The target is a PIN domain-containing protein from Corynebacterium, and the sequence shown may be just one domain of it. The site lies mostly toward its C-terminus, across neighboring helices, a loop and the end of the chain.

Target: MTQRVLVDANVLASRILTDWLFHLRKCNRGMFSILWTRDIQAEAIRAMRKRHPEWSGSAIERRFKMMEALIDDTVVAPDGDYGFSGADSGDFHVHAAAVAGNVHYILTNNRPDDFTSRPDEEQYEIVNSDDFFNLVADSNQPGFIDAVASQFEYYSRPGVVKDPLHVALQRAGCPSFADRVKLALGQIALQQ

Starting antibody Fv: VH: QVQLVQSGAEVKKPGASVKVSCKASGYTFILYIMNWVRQAPGQGLEWMGNIDPDDGDTNYNEKFKNRVTMTRDTSTSTVYMELSSLRSEDTAVYYCARTSVKILIYWGQGTLVTVSS VL: DIVMTQSPDSLAVSLGERATINCKSSQSVYNSYVEINLLTWYQQKPGQPPKLLIYWASTRYSGVPDRFSGSGSGTDFTLTISSLQAEDVAVYYCQNSYSETWTFGGGTKVEIK

Predicted structure:
Amino acid sequence: MTQRVLVDANVLASRILTDWLFHLRKCNRGMFSILWTRDIQAEAIRAMRKRHPEWSGSAIERRFKMMEALIDDTVVAPDGDYGFSGADSGDFHVHAAAVAGNVHYILTNNRPDDFTSRPDEEQYEIVNSDDFFNLVADSNQPGFIDAVASQFEYYSRPGVVKDPLHVALQRAGCPSFADRVKLALGQIALQQ
Amino acid sequence: QVQLVQSGAEVKKPGASVKVSCKASGYTFILYIMNWVRQAPGQGLEWMGNIDPDDGDTNYNEKFKNRVTMTRDTSTSTVYMELSSLRSEDTAVYYCARTSVKILIYWGQGTLVTVSS
Amino acid sequence: DIVMTQSPDSLAVSLGERATINCKSSQSVYNSYVEINLLTWYQQKPGQPPKLLIYWASTRYSGVPDRFSGSGSGTDFTLTISSLQAEDVAVYYCQNSYSETWTFGGGTKVEIK
């Protein structure tokens, strides 16, 4: 059934990762839903402002609206200890939300031990962006091909200076997915 | 298999409008941009514009933007191109063509529109 | 708009000989974001829609014979038919898809000499 994916702020703060999540979800309707919390939202805004101190209030608002468009639901975790055993107390709120929200995945670029000392015993799985994107592609190859074509159309628009698509994915921690996308692009016109 | 099937030939008088349809099948309709290209007798190809069938957003060649309207019906997987205030120089074959990775791979069979008094 | 200039306007070539068609764009059509020259070649025979031959400047579409090849980058592009066959008599168009407004070259008519 629909997988519930709690997205961490470090993923939301990345334009390339949020763009790929959008295209993958659009082309694989019903496979997964993207969740966040108000705490995750606040952390993502802080990370964005730190990375872009020159941005106006209106630029921040536009980026935030894009983040909101990605999100399917907001988790509210009541007060409690939730059995937190993670190495970073700053990640308690993510663990708490994952438990309270009955999520299947925490999508994050942080280490699993930040959230729990016993990842095999938690009800959720911790997955980085590279592995999650490949999981989506493995689960529905036609939907993956559609997502690659959709991202190509969007990413190839002229305008603001940005990295080549392959480099952008590598720098965002997705080297395996980057290679997979490159192969798919070389084959798209031959197969469709 | 991707197919684009267009409506039949039309004969119009100057000043009238024409609406050509293009029914798509064999793929997920809303995921790919549709283009319209025309070709006057003995002439080259001329891009008229496109439509994103997901949200209906359009991008028109400036030459046509005051006379052309492109629409879609997602329930029938059909794109429409309407050209108003027709002139004799609008006599042409009108093609729909689907984009993939910035390429026009799949083309409709063409619709001849003849404008004569 | 990017202007696409094809040369020659028409070309007569003996069977089995090489045909060369040039296409020049008024601006570079190289897209550094996806690392591709957004230049496409089409073949069109009378009464038919255009058919895709070469995309991204040099990649041959599925089913297109090996005698067709594309080359070039930036602003200067070439379509080559290494050994002209009778069925290759057609009009050939280059096309830019780099900008928001897509433009075609004027076409090159290829005939048997």

Numbering is sequential along each chain, and residues not marked heavy or light are the target's. Every structure and binding verdict here is computed, not measured.

At the start, heavy CDR3 and light CDR1 and CDR2 converge on F152, and heavy K102 pairs with its neighbor E153. Heavy CDR1 and CDR2 reach K26, C27 and D146. Each design is built on the baseline, the best sequence so far, and judged against it.

The first design swaps R to L at heavy position 98, N to L at light 31 and V to L at light 34. The predicted loss is large. Heavy R98 only grazes Q192, but light N31 hydrogen-bonds to the S156 backbone and light V34 rests against F152 and S156. Leucine's side chain cannot make that bond and may crowd position 34, though the variant has no reliable modelled pose to confirm either idea.

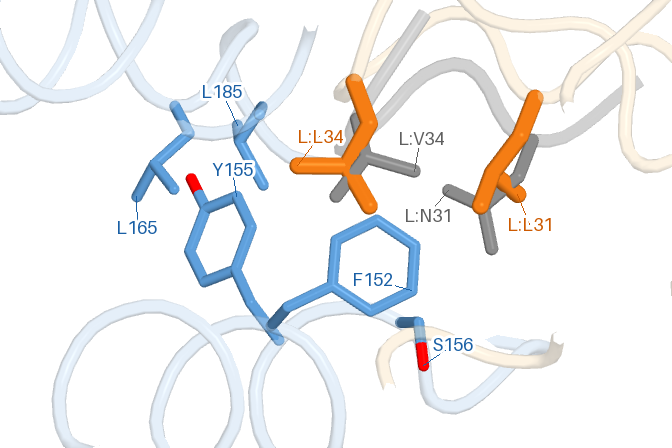
Light V to L at 34 and N to L at 31 near F152, Y155 and S156, with old side chains gray, new ones orange and target residues blue. In every panel, a dashed line is a polar contact in that particular model; the text goes by what most predictions agree on, which may be fewer bonds.

Swapping Y to Q at heavy 32 and K to E at heavy 102 sends computed binding far down. Heavy Y32 hydrogen-bonds to D146, while heavy K102 lies against F152 and forms a salt bridge with E153. Glutamate could turn that attraction into repulsion, but the model cannot place this variant with confidence.

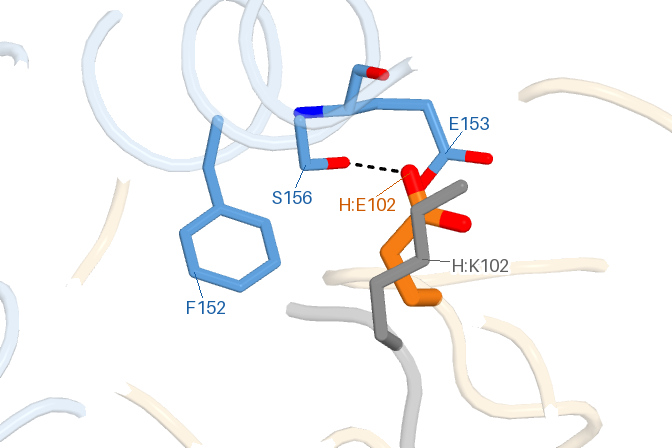
Heavy K to E at 102, with F152, E153 and S156.

With Y to L at heavy 32, Y to E at light 61 and S to V at light 62, the antibody is predicted to bind more weakly. Heavy L32 has no hydroxyl to offer D146 and makes no lasting contact. Light E61 hardly reaches A189, which the tyrosine covered. Light V62 touches Q192 as well as L190, apparently too little to compensate.

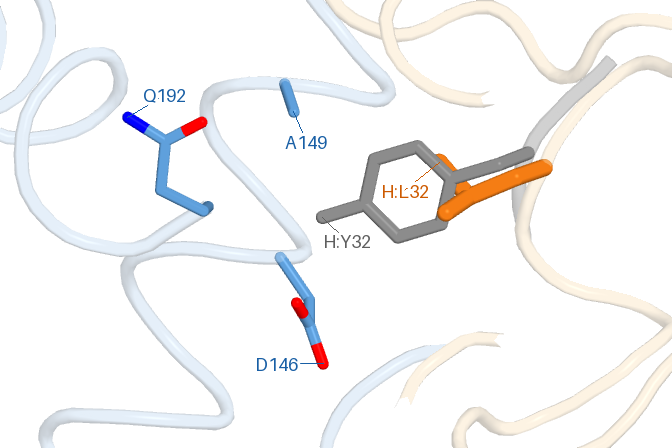
Heavy Y to L at 32, with D146, A149 and Q192.

Next come T to R at heavy 99, K to H at heavy 102 and T to L at light 59, for a predicted gain. Where threonine scarcely met E153, heavy R99 forms a salt bridge. Heavy H102 gives up lysine's bridge but stays against F152 and hydrogen-bonds to E153 and S156. Light L59 merely brushes G186. The richer polar network may explain the result, and all three swaps enter the baseline.

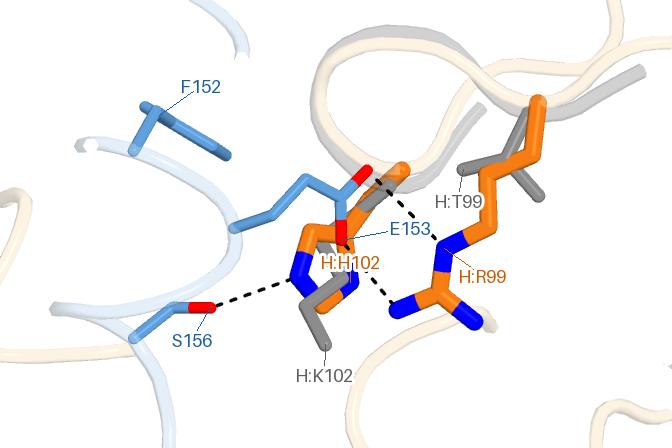
Heavy K to H at 102 and T to R at 99, with F152, E153 and S156.

A design with Y to G at light 33 and Y to V at light framework position 55 outperforms the baseline in silico. Glycine sheds the tyrosine's contacts with Y155, V160 and K162 but retains the backbone hydrogen bond to L165. Light V55 still touches A189, now joined by heavy I103 and light W56, and heavy Y32 settles against A149. Removing bulk may let the Fv sit closer to the helices. Both swaps are kept.

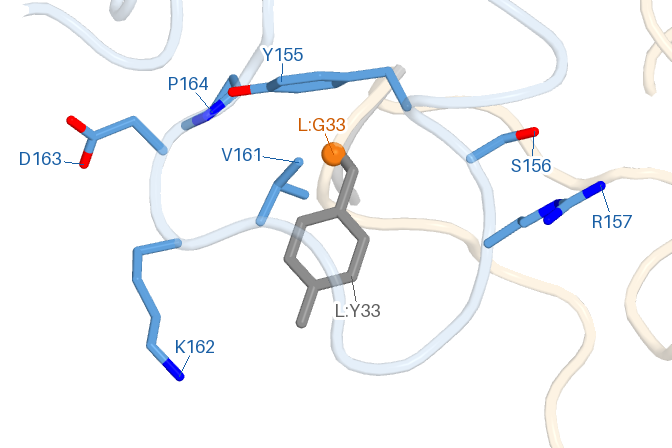
Light Y to G at 33, with Y155, V161, K162 and P164.

After D to E at heavy 54, S to T at light 62 and S to G at light 99, computed binding goes up. The longer heavy E54 preserves the salt bridge to K26. Light T62 hydrogen-bonds to the L190 backbone, where serine had been making only glancing contact, and light G99 grazes P158. Heavy V101 moves from A149 to A189, and heavy CDR3 loses its backbone bonds to E153. No swap can be credited alone, and all three carry forward.

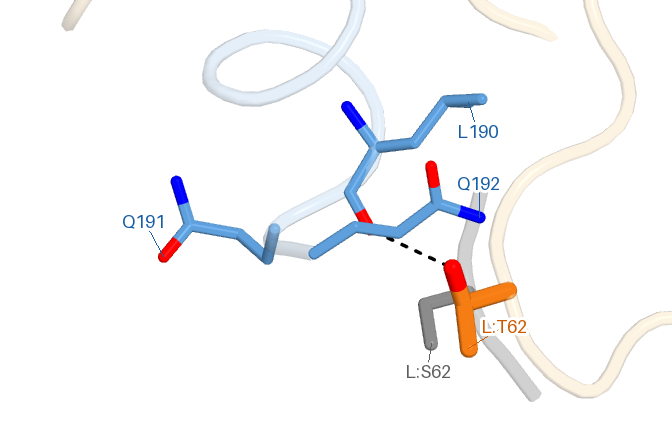
Light S to T at 62, with L190, Q191 and Q192.

Swapping R to D at heavy 99 and T to S at light 62 leaves predicted binding about level. Serine keeps the bond to L190, suggesting that a hydroxyl is enough. More surprisingly, heavy D99 replaces the E153 salt bridge with a like charge at no evident net cost. New packing by heavy H102 on S156 and light V34 on Y155 may offset it, or the bridge may be worth little. The baseline stands.

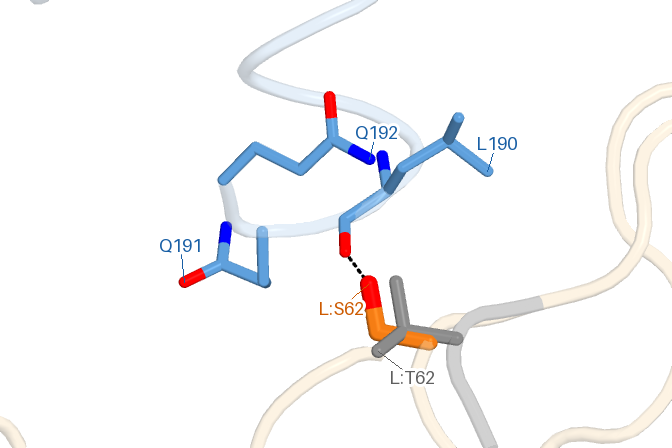
Light T to S at 62, with L190, Q191 and Q192.

The combination of R to Q at heavy 99, G to Y at light 33 and T to S at light 62 roughly ties the baseline in silico and is not adopted. Heavy Q99 hydrogen-bonds to E153 without a charge, and light S62 again holds L190. Light Y33 regains Y155 and K162 while keeping the L165 backbone bond, although light Y98 leaves P158. Glycine therefore looks optional at light 33.

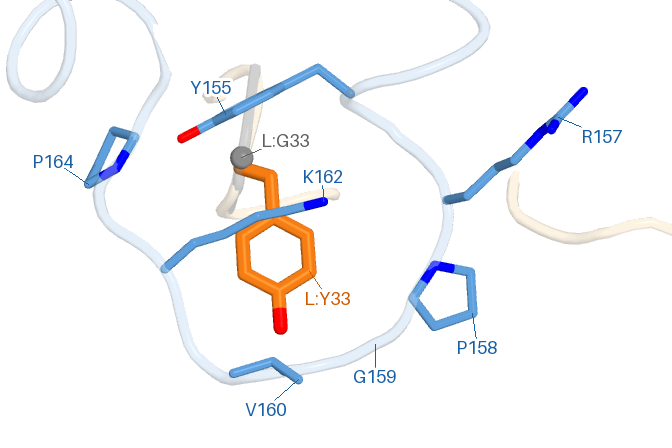
Light G to Y at 33, with Y155, V160 and K162.

E to Y at light 35 with L to F at light 38 gives a predicted loss. Light Y35 extends from P164 to D163 and K162, hydrogen-bonding to the latter's backbone, and light F38 presses on F152 and S156, where leucine only skimmed F152. Meanwhile, light G33 loses its L165 bond and light Y98 leaves P158. The rings may displace the light chain loops, a reminder that added contact need not help.

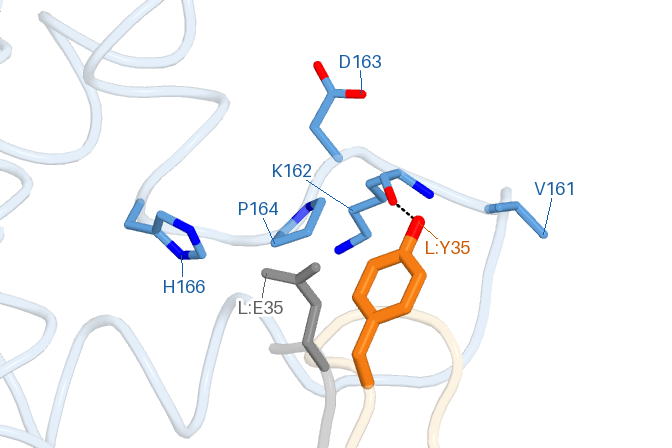
Light E to Y at 35, with K162, D163 and P164.

A design carrying R to S at heavy 99, T to V at light 62 and Y to E at light 98 underperforms in silico. Heavy S99 falls short of E153, though the earlier replacements suggest that this position is forgiving. Light V62 has threonine's shape without its hydroxyl, so it touches L190 but loses the hydrogen bond. Light E98 gives up most of the ring's contact with P158. These light chain changes are the likelier causes.

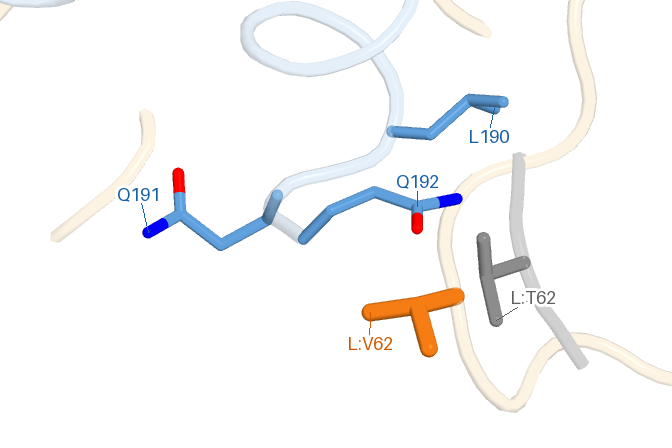
Light T to V at 62, with L190, Q191 and Q192.

For Y to N at heavy 106 and E to R at light 35, computed binding hardly moves. Asparagine keeps the hydrogen bond to Q191 without the ring's packing. Arginine stays on P164 and bonds to the K162 backbone. The L165 and P158 contacts go here too, perhaps balanced by heavy T28 bonding to D146 and heavy V101 regaining A149 and E153. The baseline is unchanged.

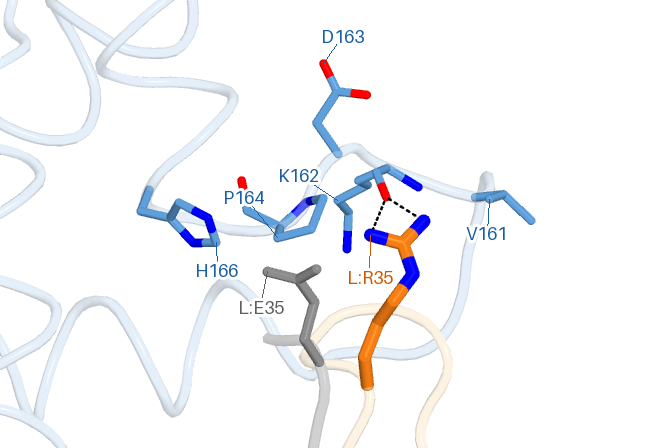
Light E to R at 35, with K162, D163 and P164.

The swaps S to G at heavy 100, I to V at heavy 105 and R to Y at light 60 bring a large predicted loss. Heavy I105 lies against Q191, but heavy S100 only skims A149 and I188, and light R60 only skims L190. Such modest contacts do not explain the drop, and no dependable pose emerges. Glycine and the shorter valine might loosen heavy CDR3.

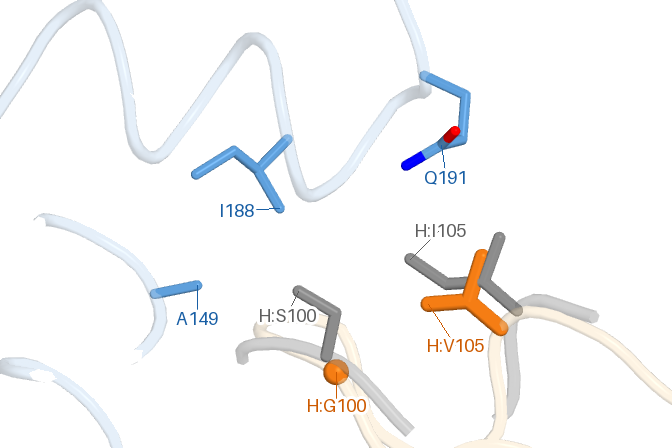
Heavy I to V at 105 and S to G at 100, overlaid on the baseline pose, with A149, I188 and Q191.

With Y to R at heavy 32, I to H at heavy 33 and G to V at light 33, computed binding goes down. Heavy R32 trades tyrosine's packing for a salt bridge to D146 and hydrogen bonds to its backbone and S150. Heavy H33 loses isoleucine's faint touch on E153. Light V33 meets Y155, V161 and K162 but lacks the L165 bond that glycine and tyrosine allow. Heavy CDR3 also leaves I188 and A189, so polar gains may come at the expense of hydrophobic fit.

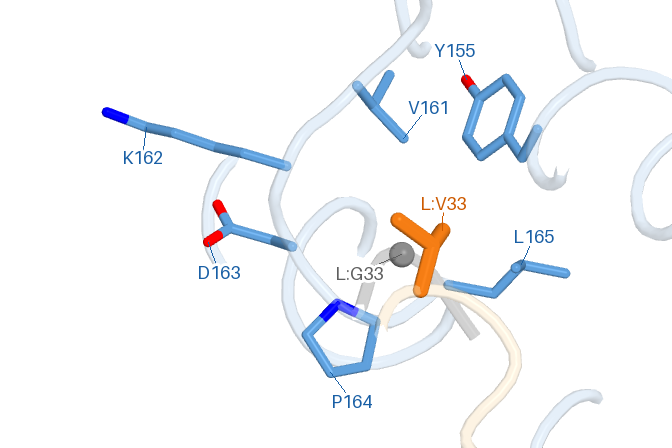
Light G to V at 33, with Y155, V161, K162 and L165.

Given I to L at heavy 105, N to D at light 31 and L to F at light 59, the Fv is predicted to bind much more weakly. Heavy L105 still meets Q191, and light 59 remains marginal beside L190. Light D31 touches S156 but, lacking asparagine's amide donor, no longer bonds to its backbone. Heavy V101 also leaves A189, and light Y61 leaves L190. Both replacements of light N31 accompany steep drops, but so do both replacements of heavy I105, so the blame is unsettled.

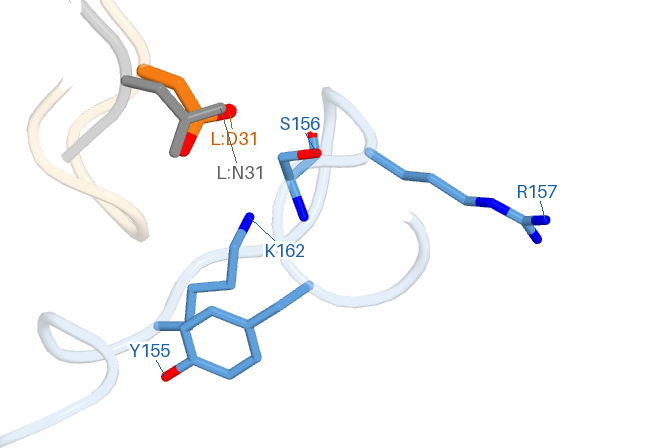
Light N to D at 31, with Y155, S156 and R157.

T to F at heavy 28, L to V at heavy 31 and V to D at light 34 produce a predicted loss. Heavy F28 reaches C27 and R29, where threonine just brushed D146, while the shorter heavy V31 keeps D146 but loses C27. Light D34 hydrogen-bonds to S156, but heavy H102 loses its own bond there and light N31 its packing. Putting a charge against the F152 ring is probably costly as well.

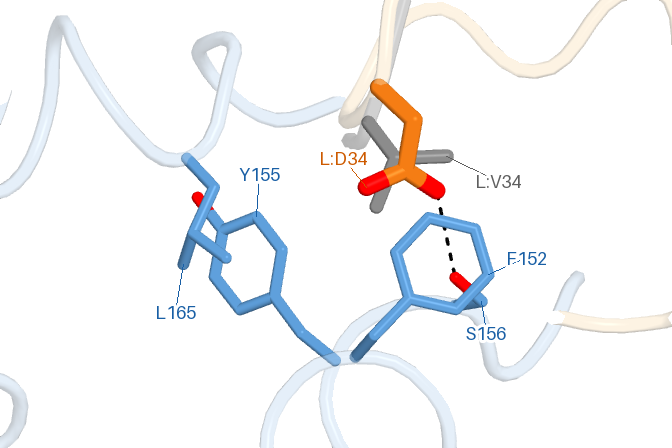
Light V to D at 34, with F152, Y155 and S156.

The best design overall is the sixth, predicted to bind far more tightly than the start, with a confidently modelled interface. It carries heavy E54, R99 and H102, and light G33, V55, L59, T62 and G99.

Final Fv: VH: QVQLVQSGAEVKKPGASVKVSCKASGYTFILYIMNWVRQAPGQGLEWMGNIDPEDGDTNYNEKFKNRVTMTRDTSTSTVYMELSSLRSEDTAVYYCARRSVHILIYWGQGTLVTVSS VL: DIVMTQSPDSLAVSLGERATINCKSSQSVYNSGVEINLLTWYQQKPGQPPKLLIVWASLRYTGVPDRFSGSGSGTDFTLTISSLQAEDVAVYYCQNSYGETWTFGGGTKVEIK

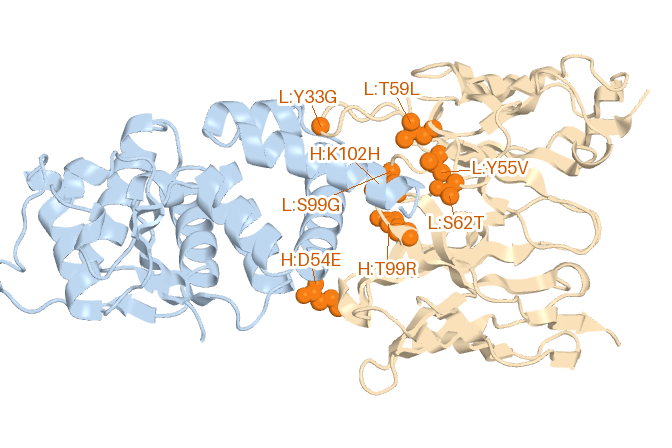
The final complex, with the target pale blue, the antibody pale orange and side chains that differ from the start as orange spheres.

Although no swap is tested alone, the predictions favor a hydrophobic center. Heavy V101 and I103 and light V34, I36 and W56 together cover F152, L185, I188 and A189, with heavy H102 bridging F152 and S156. Around it, they favor an amide at light 31 for the S156 backbone, a small hydroxyl at light 62 for the L190 backbone, and glycine or tyrosine at light 33. The best models also keep tyrosine at heavy 32 and light 61 and 98, leucine at heavy 31, isoleucine at heavy 105 and an acid at heavy 54 facing K26.

Heavy 99 and 106 and light 35 appear more tolerant. The predictions argue against an acid at heavy 102 or light 34, a pair of rings at light 35 and 38, and trading the packing around I188 and A189 for polar bonds at the rim.